Interviewer: The target is a cyanobacterial (2Fe-2S) ferredoxin domain-containing protein.

Target sequence: MVNASAGVGDTKRDRQVLICQNRTCLKQGSAAVLAKFLAVIRPNVTVIPTGCLGQCGSGPVVLLLPDKVWLHSVLQKDVPAIAERYCLKK

Starting binder: GEIINLEIELPDGTVVTIQVEVDLDGKTYDEDNSREIIDIVKRQVFARLRAEGLDFTKATREHNVAIFQSKDGIEIEVFGTTNGWLAIQNQ

Backbone model:
């Protein structure tokens, strides 16, 4: 449960990290990617487990909003660098 | 049908809450039918936004994310999650 209606204050400035948990992405390790994002993410960033985002053949798929940055073949070990590079840019 | 809750902040700061019921004809969202289902969601949400008179003029998709844009620059993304459908307003 994450959307602008649930939060007060800074929801318009929040970043969202969409992480595909569809069957194909799960087989490629996206559960570990989700867990790592939850462990390293900042308070102003919301992590959202999604259904199929349409590119599971090149998964694990991660979509960063609002910037619409599509990341493919994301591994658990990549997550700290992704968070630093994209979540710090705001 | 599936329920998608939209909370839309208008330029004047007022917030409109819209509950859109989408008819997926009994289909379950998965990777094999995702393109068809996103197109259905896009079409039905867009029709509802028009019916509300909110001046949404564009409905597109980026992979499995439906994107709606208004004349006034409001942008809404709609996609499926593990807990149902979610709508996010982007400026």
């Amino acid at each position: 449960m994450v959307n602008a209606s649930a939060g007060v204050g800074d929801t318009k400035r929040d970043r969202q990290v969409l992480i595909c948990q569809n069957r194909t992405c799960l087989k490629q390790g996206s559960a570990a990617v989700l867990a790592k994002f939850l462990a390293v993410i900042r308070p102003n960033v919301t992590v959202i487990p999604t259904g199929c985002l349409g590119q599971c053949g090149s998964g694990p798929v991660v979509l960063l909003l609002p910037d619409k940055v599509w990341l493919h073949s994301v591994l658990q070990k990549d997550v700290p660098a992704i968070a630093e590079r994209y979540c710090l840019k705001k | 049908g599936e329920i998608i809750n939209l909370e839309i902040e208008l330029p004047d700061g007022t917030v409109v809450t819209i509950q859109v019921e989408v008819d997926l004809d009994g289909k379950t969202y998965d990777e094999d039918n995702s393109r068809e289902i996103i197109d259905i969601v896009k079409r039905q949400v867009f029709a509802r936004l028009r019916a509300e008179g909110l001046d949404f003029t564009k409905a597109t998709r980026e992979h499995n994310v439906a994107i709606f844009q208004s004349k006034d620059g409001i942008e809404i993304e709609v996609f499926g999650t593990t807990n149902g459908w979610l709508a996010i307003q982007n400026q």

Designer: All structures and binding changes here are computed predictions, not observations.

Interviewer: Binder loop residue H63 hydrogen-bonds to target Q55 and touches W70, while T82 makes a backbone hydrogen bond with target P49. What happens with H63G and T82N?

Designer: Predicted binding deteriorates sharply. Both new residues only graze the target, and binder Y29 stops resting against target C52. Glycine cannot replace histidine's ring or hydrogen bond, though either replacement could be responsible.

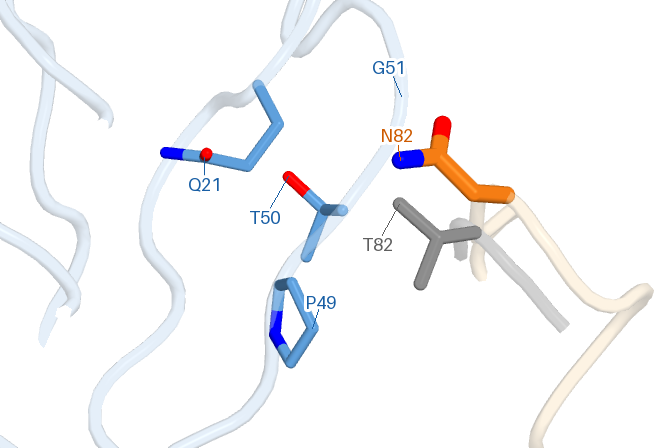
T82N near target Q21, P49, T50 and G51, with the old side chain gray, the new orange and target residues blue. Each close-up shows one of several predicted models, with close polar atoms joined by dashes; the description keeps to bonds found in a majority of the models.

Interviewer: Binder loop residue E31 hydrogen-bonds to target N22 and T24, and strand residue V65 touches target W70. Should I expect E31F with V65A to change binding?

Designer: Yes, much for the worse in the prediction, which finds no reliable placement. Phenylalanine cannot make glutamate's hydrogen bonds, and alanine offers the tryptophan less surface.

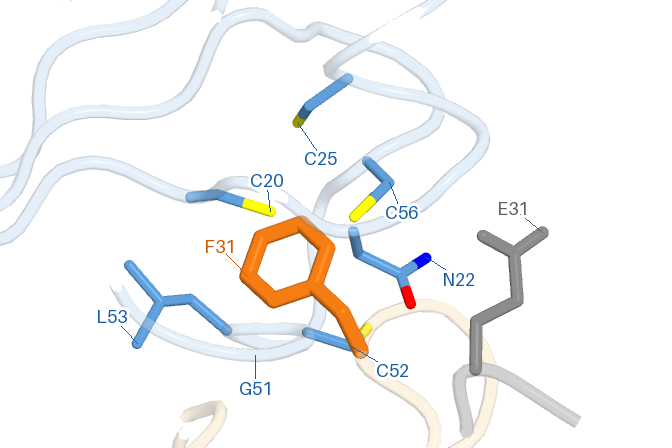
E31F overlaid on the earlier pose, near target N22 and C52.

Interviewer: Does E31L sacrifice strength when paired with I67E, which replaces a strand residue lying against target K68?

Designer: Yes, a great deal of predicted strength, and the binding position is uncertain. Glutamate could in principle pair with that lysine, but it does not rescue this design.

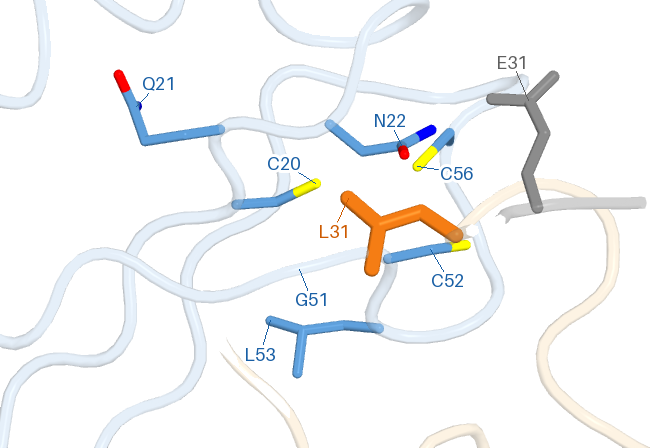
E31L overlaid on the earlier pose, near target N22 and C52.

Interviewer: Binder strand residue I88 touches target Q16. Would E31L with I88Y leave binding unaffected?

Designer: No, predicted binding drops steeply, with no trustworthy arrangement. Losing E31's hydrogen bonds is the common thread, although tyrosine's bulk may also hurt.

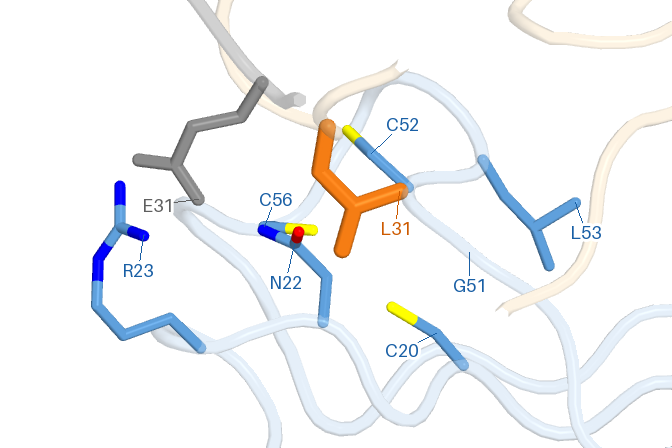
E31L overlaid on the earlier pose, near target N22, R23 and C52.

Interviewer: On the binder's strands, E7 has no steady contact and E77 just brushes target K68. Do E7Q and E77F make it bind better?

Designer: Yes, predicted binding goes up, and this becomes the incumbent. Q7 touches target M1, and F77 lies against target L65, P66 and K68, while binder I67 loses that lysine. The ring plausibly covers nonpolar surface that glutamate leaves unused.

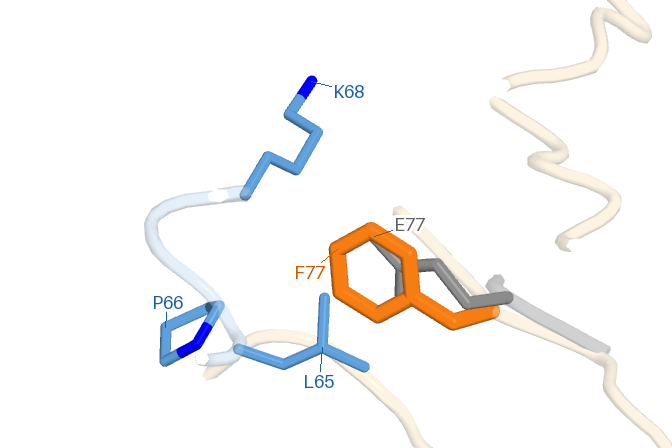
E77F beside target L65, P66 and K68.

Interviewer: In the binder's loops, N64 hydrogen-bonds to the backbone of target C52 and L53, and N90 touches target P66. What happens with N64G and N90Q?

Designer: Modelled binding deteriorates badly. Neither keeps a steady contact, the binder moves, and its Y29, F77 and T81 lose contacts too. Asparagine 64 may anchor the loop, which flexible glycine would do poorly, but N90Q could contribute.

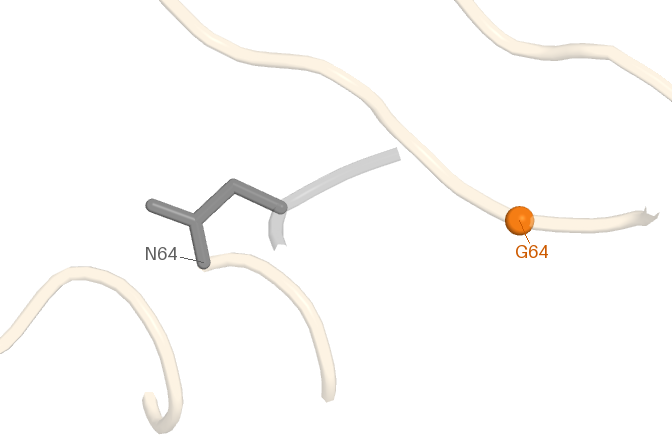
N64G, with the old binder overlaid on the new pose and no target residue close enough to draw.

Interviewer: Should I expect a change from Q7E, at the contact with target M1, plus I88T, beside target Q16?

Designer: Predicted binding stays about level, so the incumbent stands. The M1 contact disappears, T88 hydrogen-bonds to Q16, and binder F79 reaches target L65. This hints that F77 matters more than Q7, though threonine could be compensating.

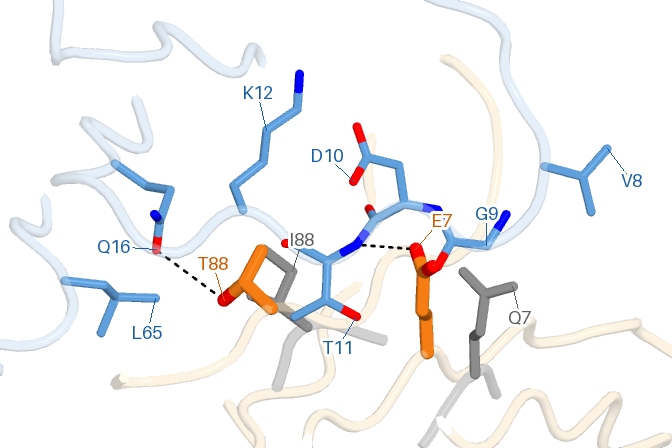
I88T and Q7E, with target residues including K12, Q16 and L65.

Interviewer: Do E31V and T82F, replacing the partners of target N22, T24 and P49, sacrifice strength?

Designer: Yes, the predicted loss is large. V31 touches target C52 and F82 touches Q21 and T50, but both positions lose their hydrogen bonds and the binder repositions. Nonpolar contact seems a poor substitute here.

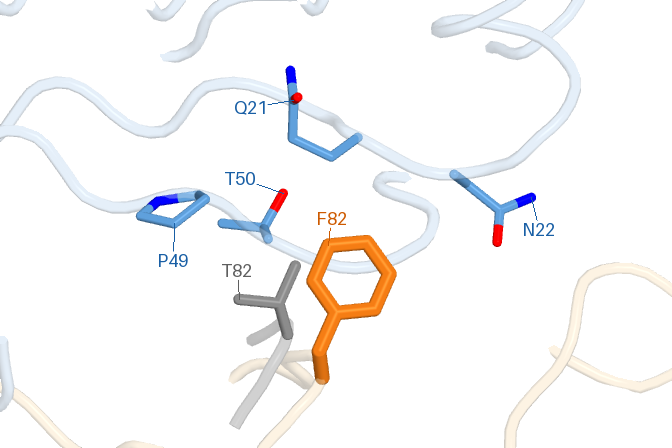
T82F near target Q21, N22, P49 and T50.

Interviewer: On the binder's strands, F79 covers target L18, I48 and T50, while E9 has no steady contact. Would E9Y with F79I leave binding unaffected?

Designer: No, predicted binding drops. Y9 only skims target V8, and I79 keeps just L18. Isoleucine is probably too short to span the patch.

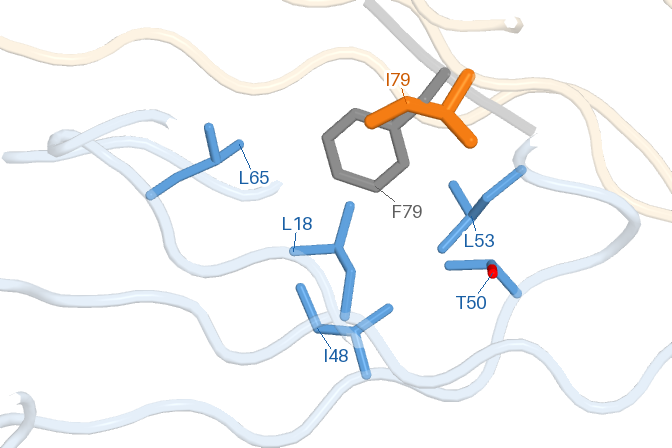
F79I near target L18, I48 and T50.

Interviewer: Binder strand residue E75 forms a salt bridge with target K68, and F77 covers target L65, P66 and K68. Do E75Y and F77L improve binding?

Designer: No, it is predicted to bind far worse, without a dependable placement. Tyrosine removes the charge pairing, a likely cost, though leucine's share is unknown.

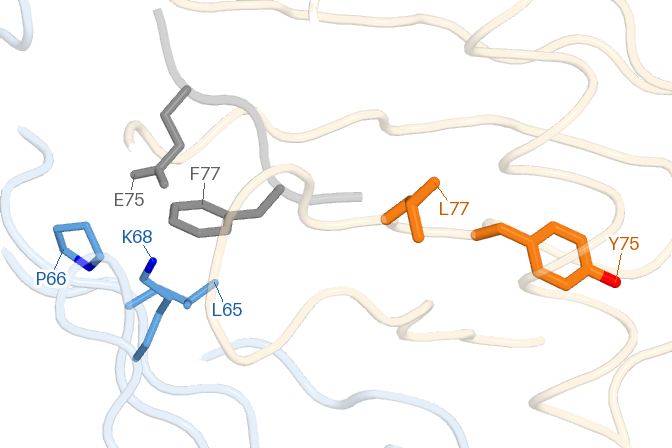
F77L and E75Y overlaid on the earlier pose, near target L65, P66 and K68.

Interviewer: What happens if those F77 contacts are left to isoleucine, with F77I, and Q7M replaces the partner of target M1?

Designer: Binding probably stays level in the model, and the incumbent remains. M7 has no steady contact, and I77 keeps target L65 and K68. The binder shifts: its T81 loses target I48, but I67 regains K68 and N90 hydrogen-bonds to P66's backbone. A ring at 77 appears dispensable.

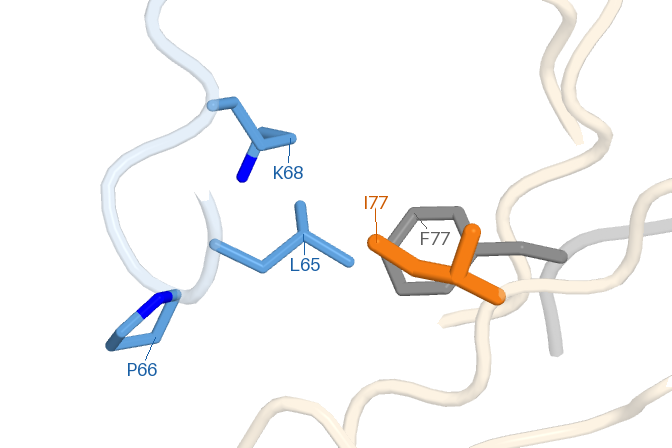
F77I beside target L65, P66 and K68.

Interviewer: Neither binder strand residue V15 nor terminal Q91 has a steady contact. Should I expect V15A and Q91T to leave binding intact?

Designer: Yes, predicted binding holds. The binder adjusts, with T91 touching target K12 and E31 reaching target C56, but these additions bring no clear gain. The incumbent stays.

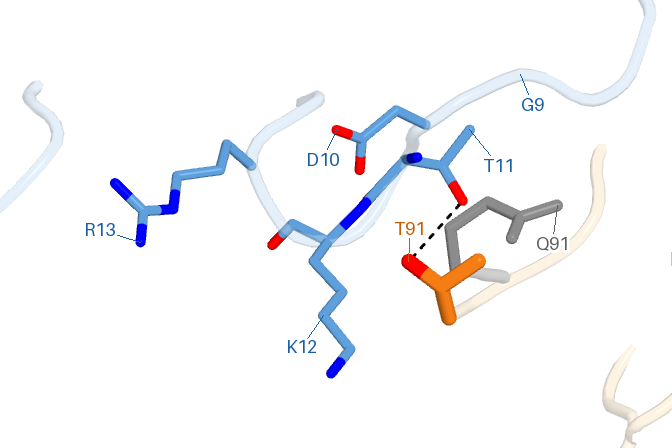
Q91T near target K12 and R13.

Interviewer: Do F77N and F79Y, replacing the rings over target L65 and L18, sacrifice strength?

Designer: Yes, heavily, by prediction. The binder moves and N77 hardly reaches target L65, while Y79 keeps target L18, I48 and T50. Lost nonpolar contact at 77 is a likely cause, though burying tyrosine's hydroxyl could also cost.

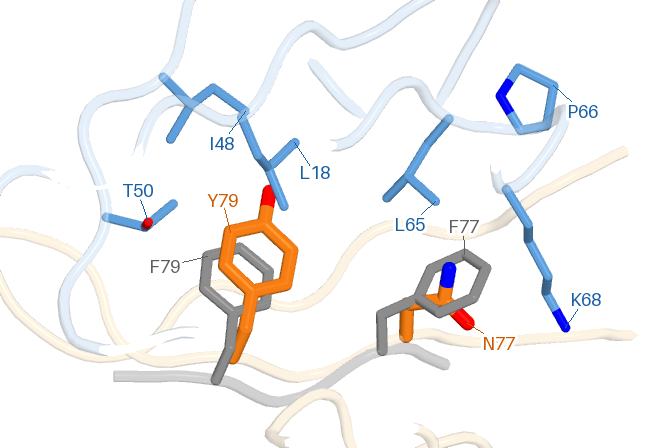
F79Y and F77N near target L18, I48, T50, L65, P66 and K68.

Interviewer: Would H63L, at the hydrogen bond to target Q55, and F79W, over target L18 and I48, leave binding unaffected?

Designer: No, computed binding falls steeply, and no convincing complex emerges. Leucine, like glycine, cannot make histidine's hydrogen bond, and tryptophan may be too large.

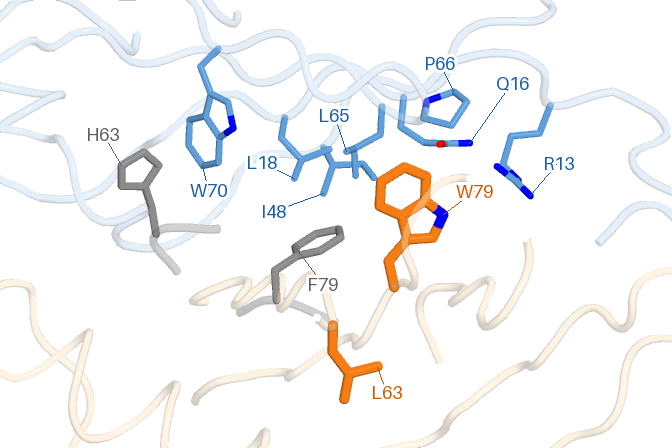
F79W and H63L overlaid on the earlier pose, near target L18, I48 and W70.

Interviewer: Binder loop residue T81 touches target I48, as F79 does. Do F79M and T81I improve binding?

Designer: No, predicted binding is far worse and the placement unresolved. Both are hydrophobic, so that alone seems insufficient. Methionine may miss the ring's flat shape, but the two effects cannot be separated.

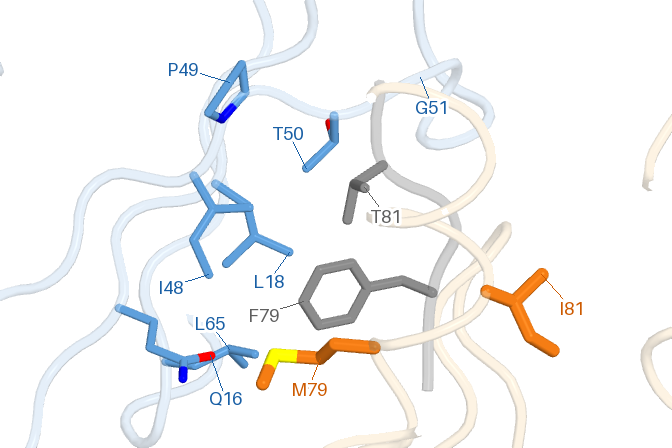
F79M and T81I overlaid on the earlier pose, near target L18, I48 and T50.

Interviewer: What happens with G13H on a binder strand and Q91S at its end, where neither old residue steadily touches the target?

Designer: Expected binding stays level, and the incumbent is kept. Neither new residue makes a lasting contact, which probably explains the indifference.

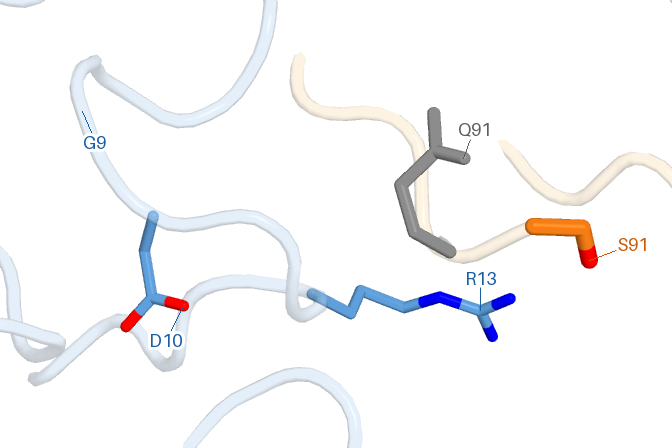
Q91S near target G9, D10 and R13.

Interviewer: Binder loop residue D32 has no steady contact, and strand residue G80 makes a backbone hydrogen bond with target G51. Should I expect D32E and G80P to change binding?

Designer: Yes, for the better by prediction, giving a new incumbent. E32 forms a salt bridge with target R23, probably thanks to its longer reach. P80 keeps the hydrogen bond, necessarily through its carbonyl, and rests against G51, which binder Y29 releases. Binder T82 and I88 also gain target Q21 and L65. Proline may stiffen the backbone usefully, but neither replacement can take sole credit.

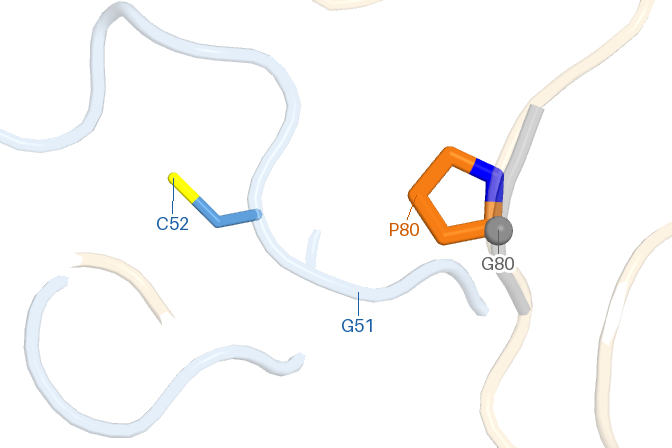
G80P beside target G51 and C52.

Interviewer: Which design is best overall?

Designer: That one, carrying E7Q, D32E, E77F and G80P. Its modelled interface is confident, and its predicted binding is far better than the start's.

Final sequence: GEIINLQIELPDGTVVTIQVEVDLDGKTYDEENSREIIDIVKRQVFARLRAEGLDFTKATREHNVAIFQSKDGIEIFVFPTTNGWLAIQNQ

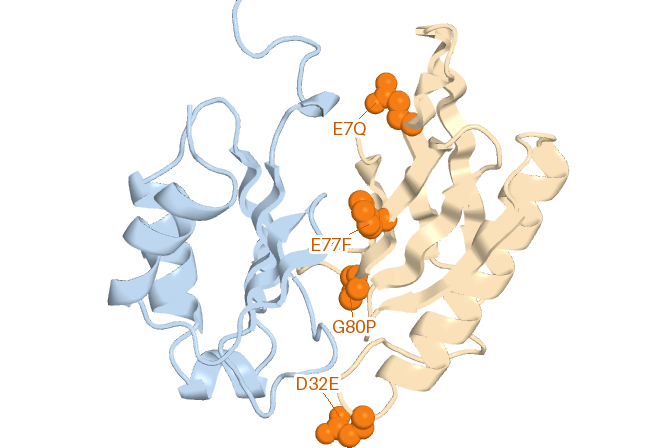
The final complex, with the target pale blue, the binder pale orange and side chains differing from the start as orange spheres.

Interviewer: What does this target want from a binder?

Designer: The predictions favor nonpolar cover bordered by specific polar contacts, though the replacements all come in pairs, so individual roles are inferred. Binder 79 does best as phenylalanine, over target L18, I48 and T50. Binder 77 suits phenylalanine or isoleucine against target L65 and K68.

Around these, they favor acids at binder 31 for target N22 and T24, at 32 for R23, and at 75 for K68. Binder H63 should keep its hydrogen bond to target Q55, and N64, P80 and T82 theirs to the target backbone from P49 to L53.

They disfavor nonpolar residues at binder 31, stripping 63 or 64 to glycine, short polar residues at 77, and reshaping 79. Changes at binder 7, 13, 15 and 91 appear to matter little.